Side-chain variants of an antibody Fv against the bacteriophage lambda side tail fibre

A surface rich in serine, threonine and glycine offers a binder few large side chains to grip, and its polar groups must give up water to be buried. Such a site, made of loops and short stretches of strand, is presented by repeat 2 of Stf, the side tail fibre protein of bacteriophage lambda. All structures and binding effects described here are predicted by computation, not measured in a laboratory.

Target sequence: MAALSDYAEKLLLDWAMTTGSATRPTSWHVALYTAAPSDSGGGTEVSTGGYSRQSVTFGAASSPGGTTSNTNAVSFTASGANYGTVTHIGIFDNSTGGNLLWQGALTASKTVNDGDTLEFSIGNIDLTLA

Starting Fv: VH: EVQLVQSGAEVKKPGESLKISCKGSGYTFTGYFIGWVRQMPGKGLEWMGIILPRHSNIRYSPSFQGQVTISADKSITTAYLQWSSLKASDTAMYYCARLELGVGAAYGYWGQGTLVTVSS VL: DIVMTQTPLSSPVTLGQPASISCRSSQSLVGFQGHNRLSWLQQRPGQPPRLLIYKGSNRFSGVPDRFSGSGAGTDFTLKISRVEAEDVGVYYCMQNLESPGTFGGGTKVEIK

Modelled complex:
């Protein structure tokens, strides 16, 4: 269901398993997709309805289990046009551009029309490394 | 071991202010939400709100918004619940609890409770 | 707010026999990644609540295996396979899907 991107996999392995430097991301942003991103990025990110990525932060990871989750509610409101049917989310290290770190499918897609709000409550975006 | 130790019982009169505390130990205090839960005498549990001490990120239940203030002091690993003007209806047991994001945002560790009695 | 309804209000049980507690939510507790955002708490007399079950069916650390959670969506069950004297108390379900978090009204388990 959810996966680290190629970029994030390399980053973590370089950091954990080599003496090479790896730059820790300093900010995190949820992105919405109407078609899945690939391992290297791509897919169809929402680009209508006044859409912008929304900031997210994560809490301490569990041990055992290796799971963390969002510490803020992440809210998207479409305005002036529909977003479409959101099927996936991604986590980026920048509000625009940047590197995809993680992506995951929603269990059920969500159609977001003009004036609708899609919100991920605190604790509802789980990231697990197992 | 993770512990949440709350301040002692309080007996107050209507109109008085009060600040009760919840001291966390055995973990990185700033990395976990602390939630406050009210239990009125003979009643069930009510979620009041949460704080993430790292940035004082606070969220209140609508029923308690404007009625109480949640805060934290990172330097002494302590969360607080306070009233500017107590009412008799504030008589209750108050618990703090640590939110476990890694287990679906359940509350895994609880303080012993602080009994607040407000009577004239 | 998501309303949580528990039944029964009271469950008197003979020692060594099973107990079963129901919790129903006013809307699905299935999160965006398919997990049931439902926990079960135990409150023994005179004690703070204690987490038993998270995500509908997972036992928290230190919880005996006689406690099990099941169900999905809007209907959840906590079972105690063989009730012991120490299991007396009030049991609450809680939804962890959205703010404000909400609790069921509680079910008292007592020895008859």
């Amino acid at each position: 269901m959810a996966a680290l991107s190629d970029y994030a996999e390399k980053l973590l392995l370089d950091w954990a398993m080599t003496t090479g430097s790896a730059t820790r991301p300093t900010s995190w942003h949820v992105a919405l997709y109407t078609a899945a991103p690939s391992d290297s990025g791509g897919g169809t990110e929402v680009s209508t309805g006044g859409y912008s990525r929304q900031s997210v932060t994560f809490g301490a990871a569990s041990s055992p289990g290796g799971t963390t989750s969002n510490t803020n509610a992440v809210s998207f409101t479409a305005s002036g046009a529909n977003y479409g049917t959101v099927t996936h989310i991604g986590i980026f290290d920048n509000s625009t551009g940047g590197n995809l770190l993680w992506q995951g499918a929603l269990t059920a897609s969500k159609t977001v029309n003009d004036g609708d709000t899609l919100e991920f409550s605190i604790g509802n975006i789980d990231l697990t490394l197992a | 071991e993770v512990q949440l130790v709350q301040s002692g019982a309080e007996v107050k009169k209507p109109g008085e202010s009060l600040k009760i505390s919840c001291k966390g130990s055995g973990y990185t205090f700033t990395g976990y939400f602390i939630g406050w839960v009210r239990q009125m005498p003979g009643k069930g549990l009510e979620w009041m709100g949460i704080i993430l001490p790292r940035h004082s990120n606070i969220r209140y239940s609508p029923s308690f918004q404007g009625q109480v203030t949640i805060s934290a002091d990172k330097s002494i690993t302590t969360a607080y619940l306070q009233w500017s003007s107590l009412k008799a209806s504030d008589t209750a047991m108050y618990y703090c609890a640590r939110l476990e994001l890694g287990v679906g945002a359940a509350y895994g560790y609880w303080g012993q409770g602080t009994l607040v009695t407000v009577s004239s | 707010d998501i309303v949580m309804t528990q039944t029964p209000l009271s469950s008197p049980v003979t020692l060594g026999q099973p107990a079963s507690i129901s919790c129903r939510s006013s809307q699905s507790l299935v999160g965006f990644q398919g997990h049931n955002r439902l926990s079960w708490l135990q409150q023994r007399p005179g004690q703070p609540p204690r987490l038993l079950i998270y995500k509908g069916s997972n036992r928290f650390s230190g919880v005996p295996d006689r406690f099990s959670g099941s169900g999905a969506g809007t209907d959840f069950t906590l079972k105690i396979s063989r009730v012991e004297a120490e299991d007396v108390g009030v049991y609450y379900c809680m939804q962890n899907l959205e703010s404000p978090g909400t609790f069921g009204g509680g079910t008292k388990v007592e020895i008859k």

Binder residues are marked HC (heavy chain) or LC (light chain), and numbering is sequential along each chain, without an antibody numbering scheme. Each variant makes one swap in the template, the best design so far.

Glycine in place of LC Gln33 scores far below the starting template. The glutamine rests against target Asp126 and hydrogen-bonds to its backbone. The variant cannot be placed reliably, so the loss of these contacts, perhaps with a more flexible CDR-L1, is only a likely explanation.

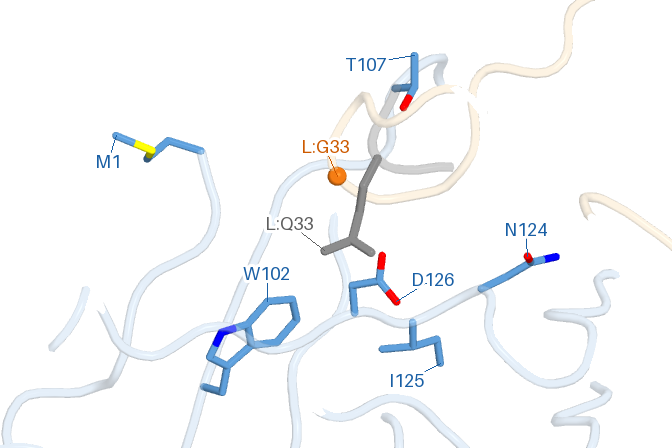
Glycine in place of LC Gln33, near target Thr107 and Asp126, with the old side chain gray, the new orange and target residues blue in all close-ups. Here and below, any dashes link polar atoms that lie close in one sampled model; only those that persist from model to model count as bonds in the text.

With tyrosine in place of HC Leu101, the Fv is predicted to bind worse. Leucine lies against target Ser69, whereas the tyrosine has no dependable modelled position, which leaves the cause open. Leucine stays.

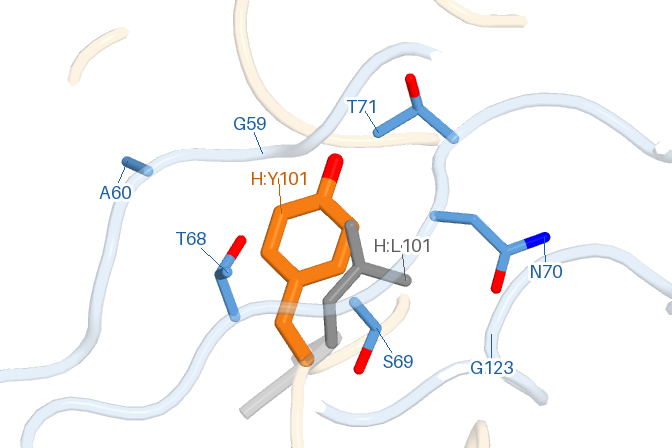
Tyrosine in place of HC Leu101, with target Gly59, Thr68, Ser69 and Thr71.

Serine in place of LC Arg37 scores far below the template. Arginine forms a salt bridge with target Asp126 and a hydrogen bond to the backbone of target Gly123. The variant's geometry is uncertain, but a short, neutral side chain presumably supplies neither.

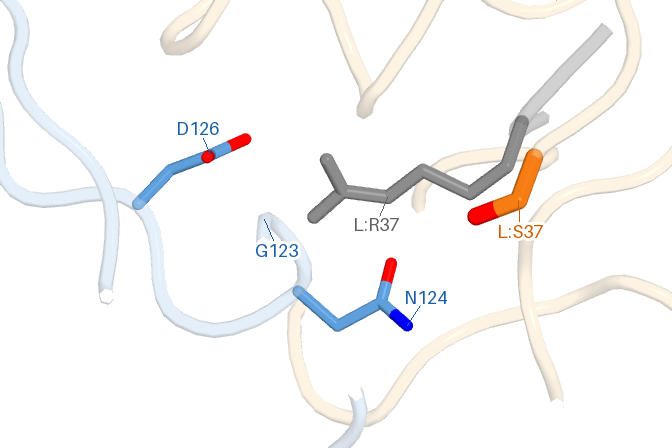
Serine in place of LC Arg37, with target Gly123, Asn124 and Asp126.

Tyrosine in place of HC Val103 is predicted to bind better, and this variant becomes the template. Valine makes no lasting contact, while tyrosine meets target Ser62 and hydrogen-bonds to the backbone of target Pro64. Its length and polar tip probably bring this loop within reach.

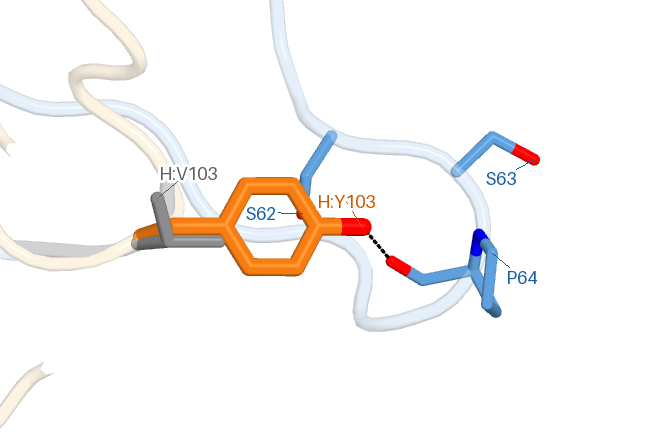
Tyrosine in place of HC Val103, with target Ser62, Ser63 and Pro64.

The variant with arginine in place of LC Gly34 scores far below the new template. The glycine backbone hydrogen-bonds to target Thr107, and no trustworthy arrangement emerges for arginine. A long, charged side chain may be hard to accommodate at such a close approach.

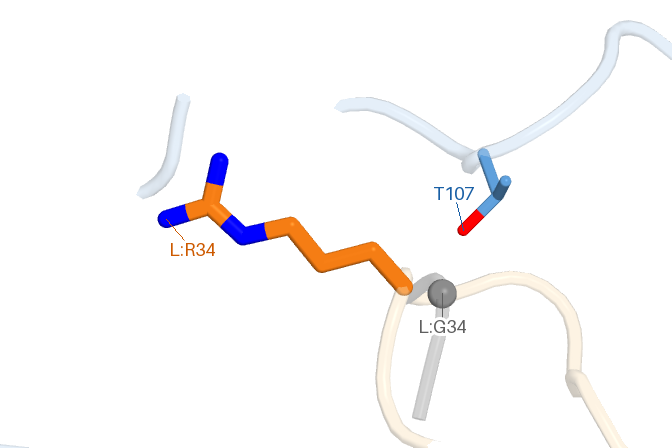
Arginine in place of LC Gly34, with target Thr107.

Asparagine in place of HC Phe33 scores above the template and is kept. Phenylalanine touches target Thr71 and Ile122; asparagine stays against Thr71 and hydrogen-bonds to its backbone, plausibly satisfying a polar group that the ring cannot. Elsewhere, HC Ile50 takes up target Ile122, HC Leu101 meets target Gly59, and HC Arg59 regains its starting salt bridge with target Glu119. Hydrogen bonds from HC Arg54 to target Phe58 and from LC Gln33 to target Thr107 disappear, as does the contact of HC Tyr103 with target Ser62. The gain may partly reflect this wider resettling.

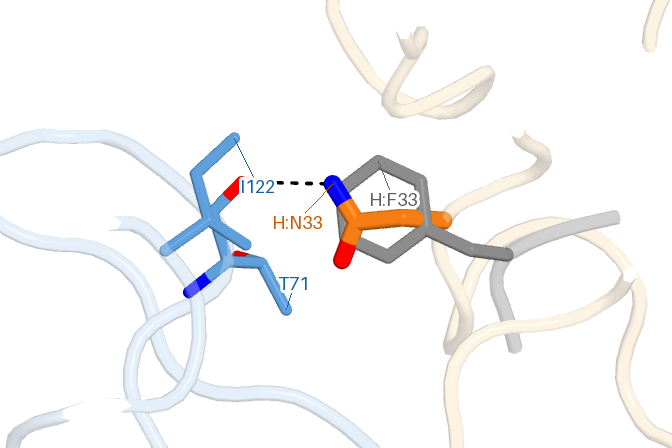
Asparagine in place of HC Phe33, with target Thr71 and Ile122.

Aspartate in place of HC His55 is predicted to bind better and is carried forward. Both residues only graze target Thr57, so direct contacts do not explain the result. HC Arg54 recovers its hydrogen bond to the backbone of target Phe58, suggesting an indirect effect on CDR-H2.

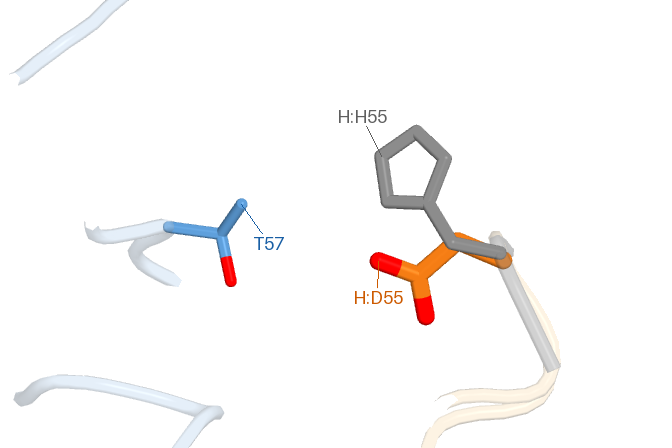
Aspartate in place of HC His55, with target Thr57.

Phenylalanine in place of HC Tyr32 scores about level with the template. Either ring sits against target Ala60, so the hydroxyl appears to contribute little. The template keeps tyrosine.

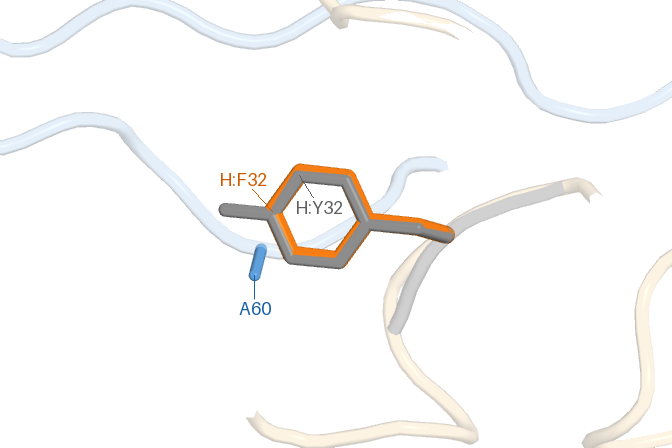
Phenylalanine in place of HC Tyr32, with target Ala60.

With lysine in place of LC Arg37, the design scores below the template. Lysine preserves the salt bridge to target Asp126 and the bond to the target Gly123 backbone, but lacks the packing and hydrogen bonds that arginine now makes with target Asn124. HC Tyr103 returns to target Ser62, while LC Lys55, HC Leu101 and HC Gly102 lose their links to target Asp126, Thr68 and Ser69, respectively. Charge alone seems insufficient without arginine's broad, hydrogen-donating guanidinium group.

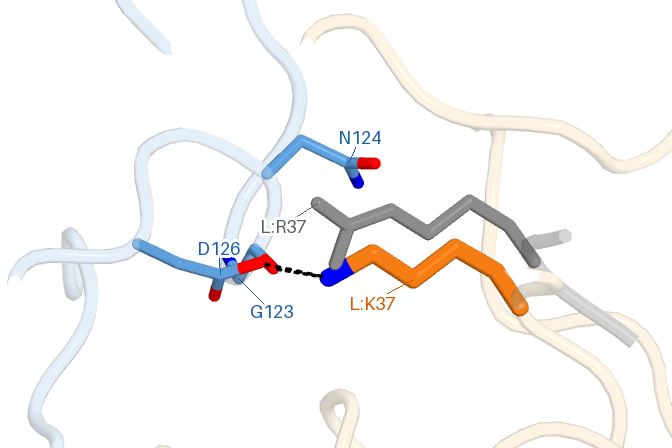
Lysine in place of LC Arg37, with target Gly123, Asn124 and Asp126.

Tyrosine in place of HC Leu52 scores above the template and is adopted. Both side chains lean on target Thr71, and the swap costs HC Arg54 its bond to the target Phe58 backbone. A flat ring may cover the threonine better, although the contacts alone do not account for the gain.

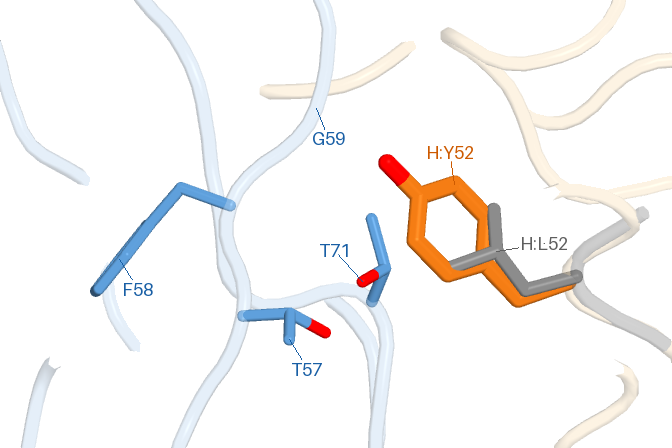
Tyrosine in place of HC Leu52, with target Thr57, Phe58, Gly59 and Thr71.

Methionine in place of HC Gly102 is predicted to bind far worse. The hydrogen bond between the glycine backbone and target Ser69 gives way to packing against target Ser62 and Thr67. HC Leu101 shifts from target Thr68 and Thr71 to Ser69, and LC Lys55 loses its salt bridge with target Asp126. The added side chain seems to push CDR-H3 out of its seat.

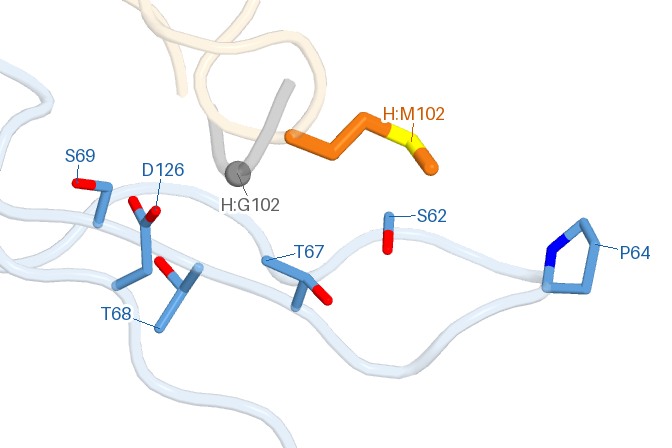
Methionine in place of HC Gly102, with target Ser62, Thr67 and Ser69.

Serine in place of HC Ala105 leaves predicted binding about unchanged. Alanine touches target Gly123, whereas serine hydrogen-bonds to target Asn124 and the backbone of target Ile122 and Gly123. These bonds may only repay the cost of stripping water from the hydroxyl. Alanine remains.

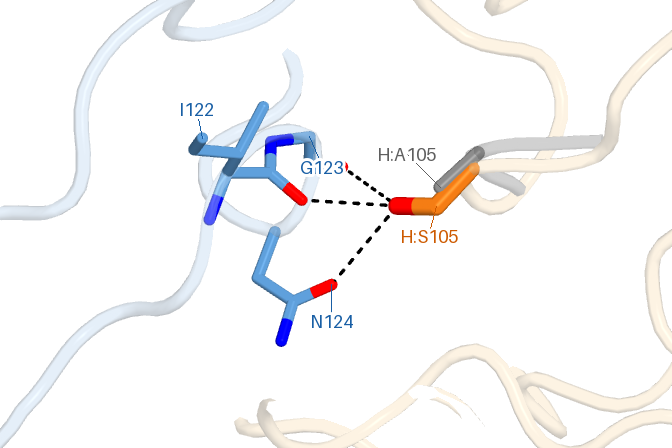
Serine in place of HC Ala105, with target Ile122, Gly123 and Asn124.

The variant with phenylalanine in place of HC Leu101 scores on a par with the template and is not kept. The ring retains leucine's contacts with target Gly59, Thr68 and Thr71 and adds Ser69. That extra packing may be offset by the lost links from HC Gly102 to target Ser69 and from LC Lys55 to target Asp126. Tolerance of this ring suggests that tyrosine suffers from its hydroxyl, though the templates differ.

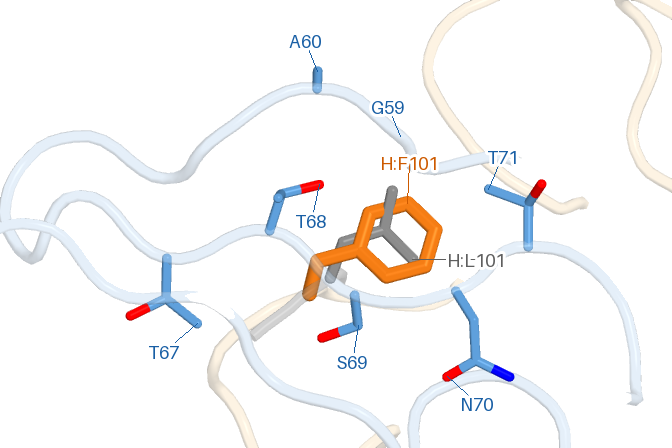
Phenylalanine in place of HC Leu101, with target Gly59, Thr68, Ser69 and Thr71.

Serine in place of LC Gly34 is predicted to bind about equally well, and glycine stays. Serine maintains the backbone hydrogen bond to target Thr107 and also nestles against that residue. There appears to be room for a small side chain, though not for arginine.

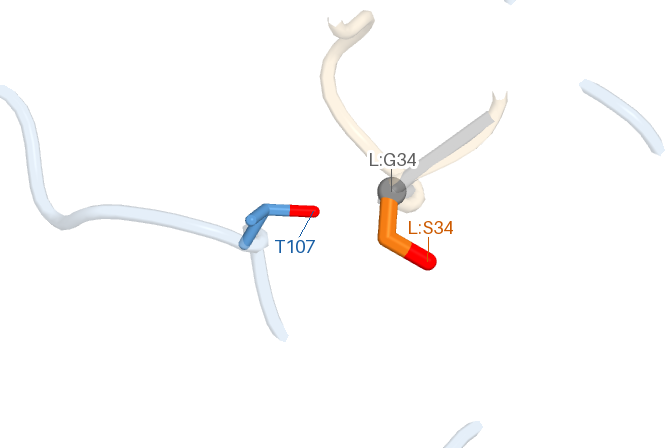
Serine in place of LC Gly34, with target Thr107.

Histidine in place of HC Gly31 scores below the template. The backbone-to-backbone hydrogen bond with target Ala60 survives, and histidine adds packing there. However, HC Leu101 moves from target Thr68 to Ser69, and HC Gly102 loses its bond to that serine. Bulk in CDR-H1 may thus disturb CDR-H3.

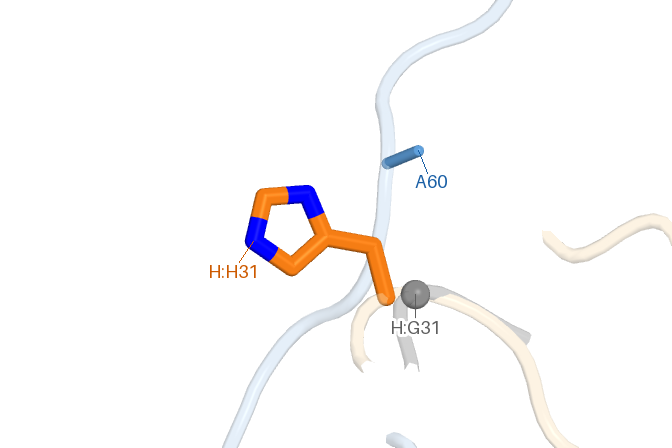
Histidine in place of HC Gly31, with target Ala60.

With arginine in place of HC Gly102, the Fv is predicted to bind far worse. Arginine reaches target Ser62 and hydrogen-bonds to the target Pro64 backbone, and HC Tyr52 gains a bond to the target Phe58 backbone. Yet glycine's bond to target Ser69 is gone, and HC Leu101 trades target Gly59, Thr68 and Thr71 for Ser69. As with methionine, new contacts apparently cannot compensate for a displaced loop.

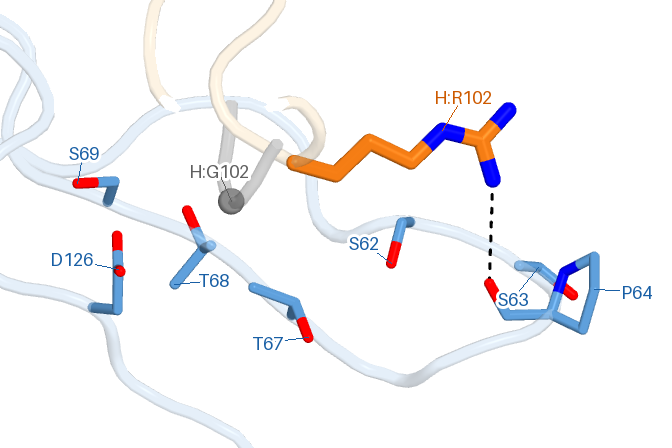
Arginine in place of HC Gly102, with target Ser62, Pro64 and Ser69.

The best design overall carries HC Asn33, Tyr52, Asp55 and Tyr103 with an unchanged light chain, and it is predicted to bind far better than the start.

Final Fv: VH: EVQLVQSGAEVKKPGESLKISCKGSGYTFTGYNIGWVRQMPGKGLEWMGIIYPRDSNIRYSPSFQGQVTISADKSITTAYLQWSSLKASDTAMYYCARLELGYGAAYGYWGQGTLVTVSS VL: DIVMTQTPLSSPVTLGQPASISCRSSQSLVGFQGHNRLSWLQQRPGQPPRLLIYKGSNRFSGVPDRFSGSGAGTDFTLKISRVEAEDVGVYYCMQNLESPGTFGGGTKVEIK

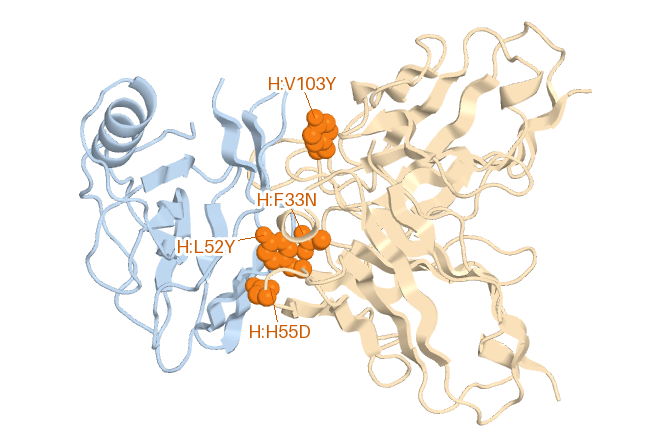
The final complex, with the target pale blue, the binder pale orange and side chains that differ from the start as orange spheres.

The predictions favor a binder that lies close to the target's backbone and meets target Asp126 with positive charge. LC Arg37 and Lys55 provide that charge, with arginine preferred at position 37 and LC Gln33 bonding to the aspartate's backbone. LC Phe32 covers target Leu106 and Phe120, LC Leu97 bonds through its backbone to target Ser121 and Asn124, and HC Arg59 pairs with target Glu119, although these positions, like LC Lys55, are not varied.

Around target Thr71, the favored side chains are an amide at HC 33, tyrosine at HC 52 and leucine or phenylalanine at HC 101. Aspartate at HC 55 and tyrosine at HC 103 are also favored, though neither holds a steady contact in the final model. Glycine suits HC 31 and especially HC 102, and a small residue suits LC 34. The predictions argue against shortening LC Gln33 or Arg37, and against adding bulk at these glycines, even when it brings new contacts.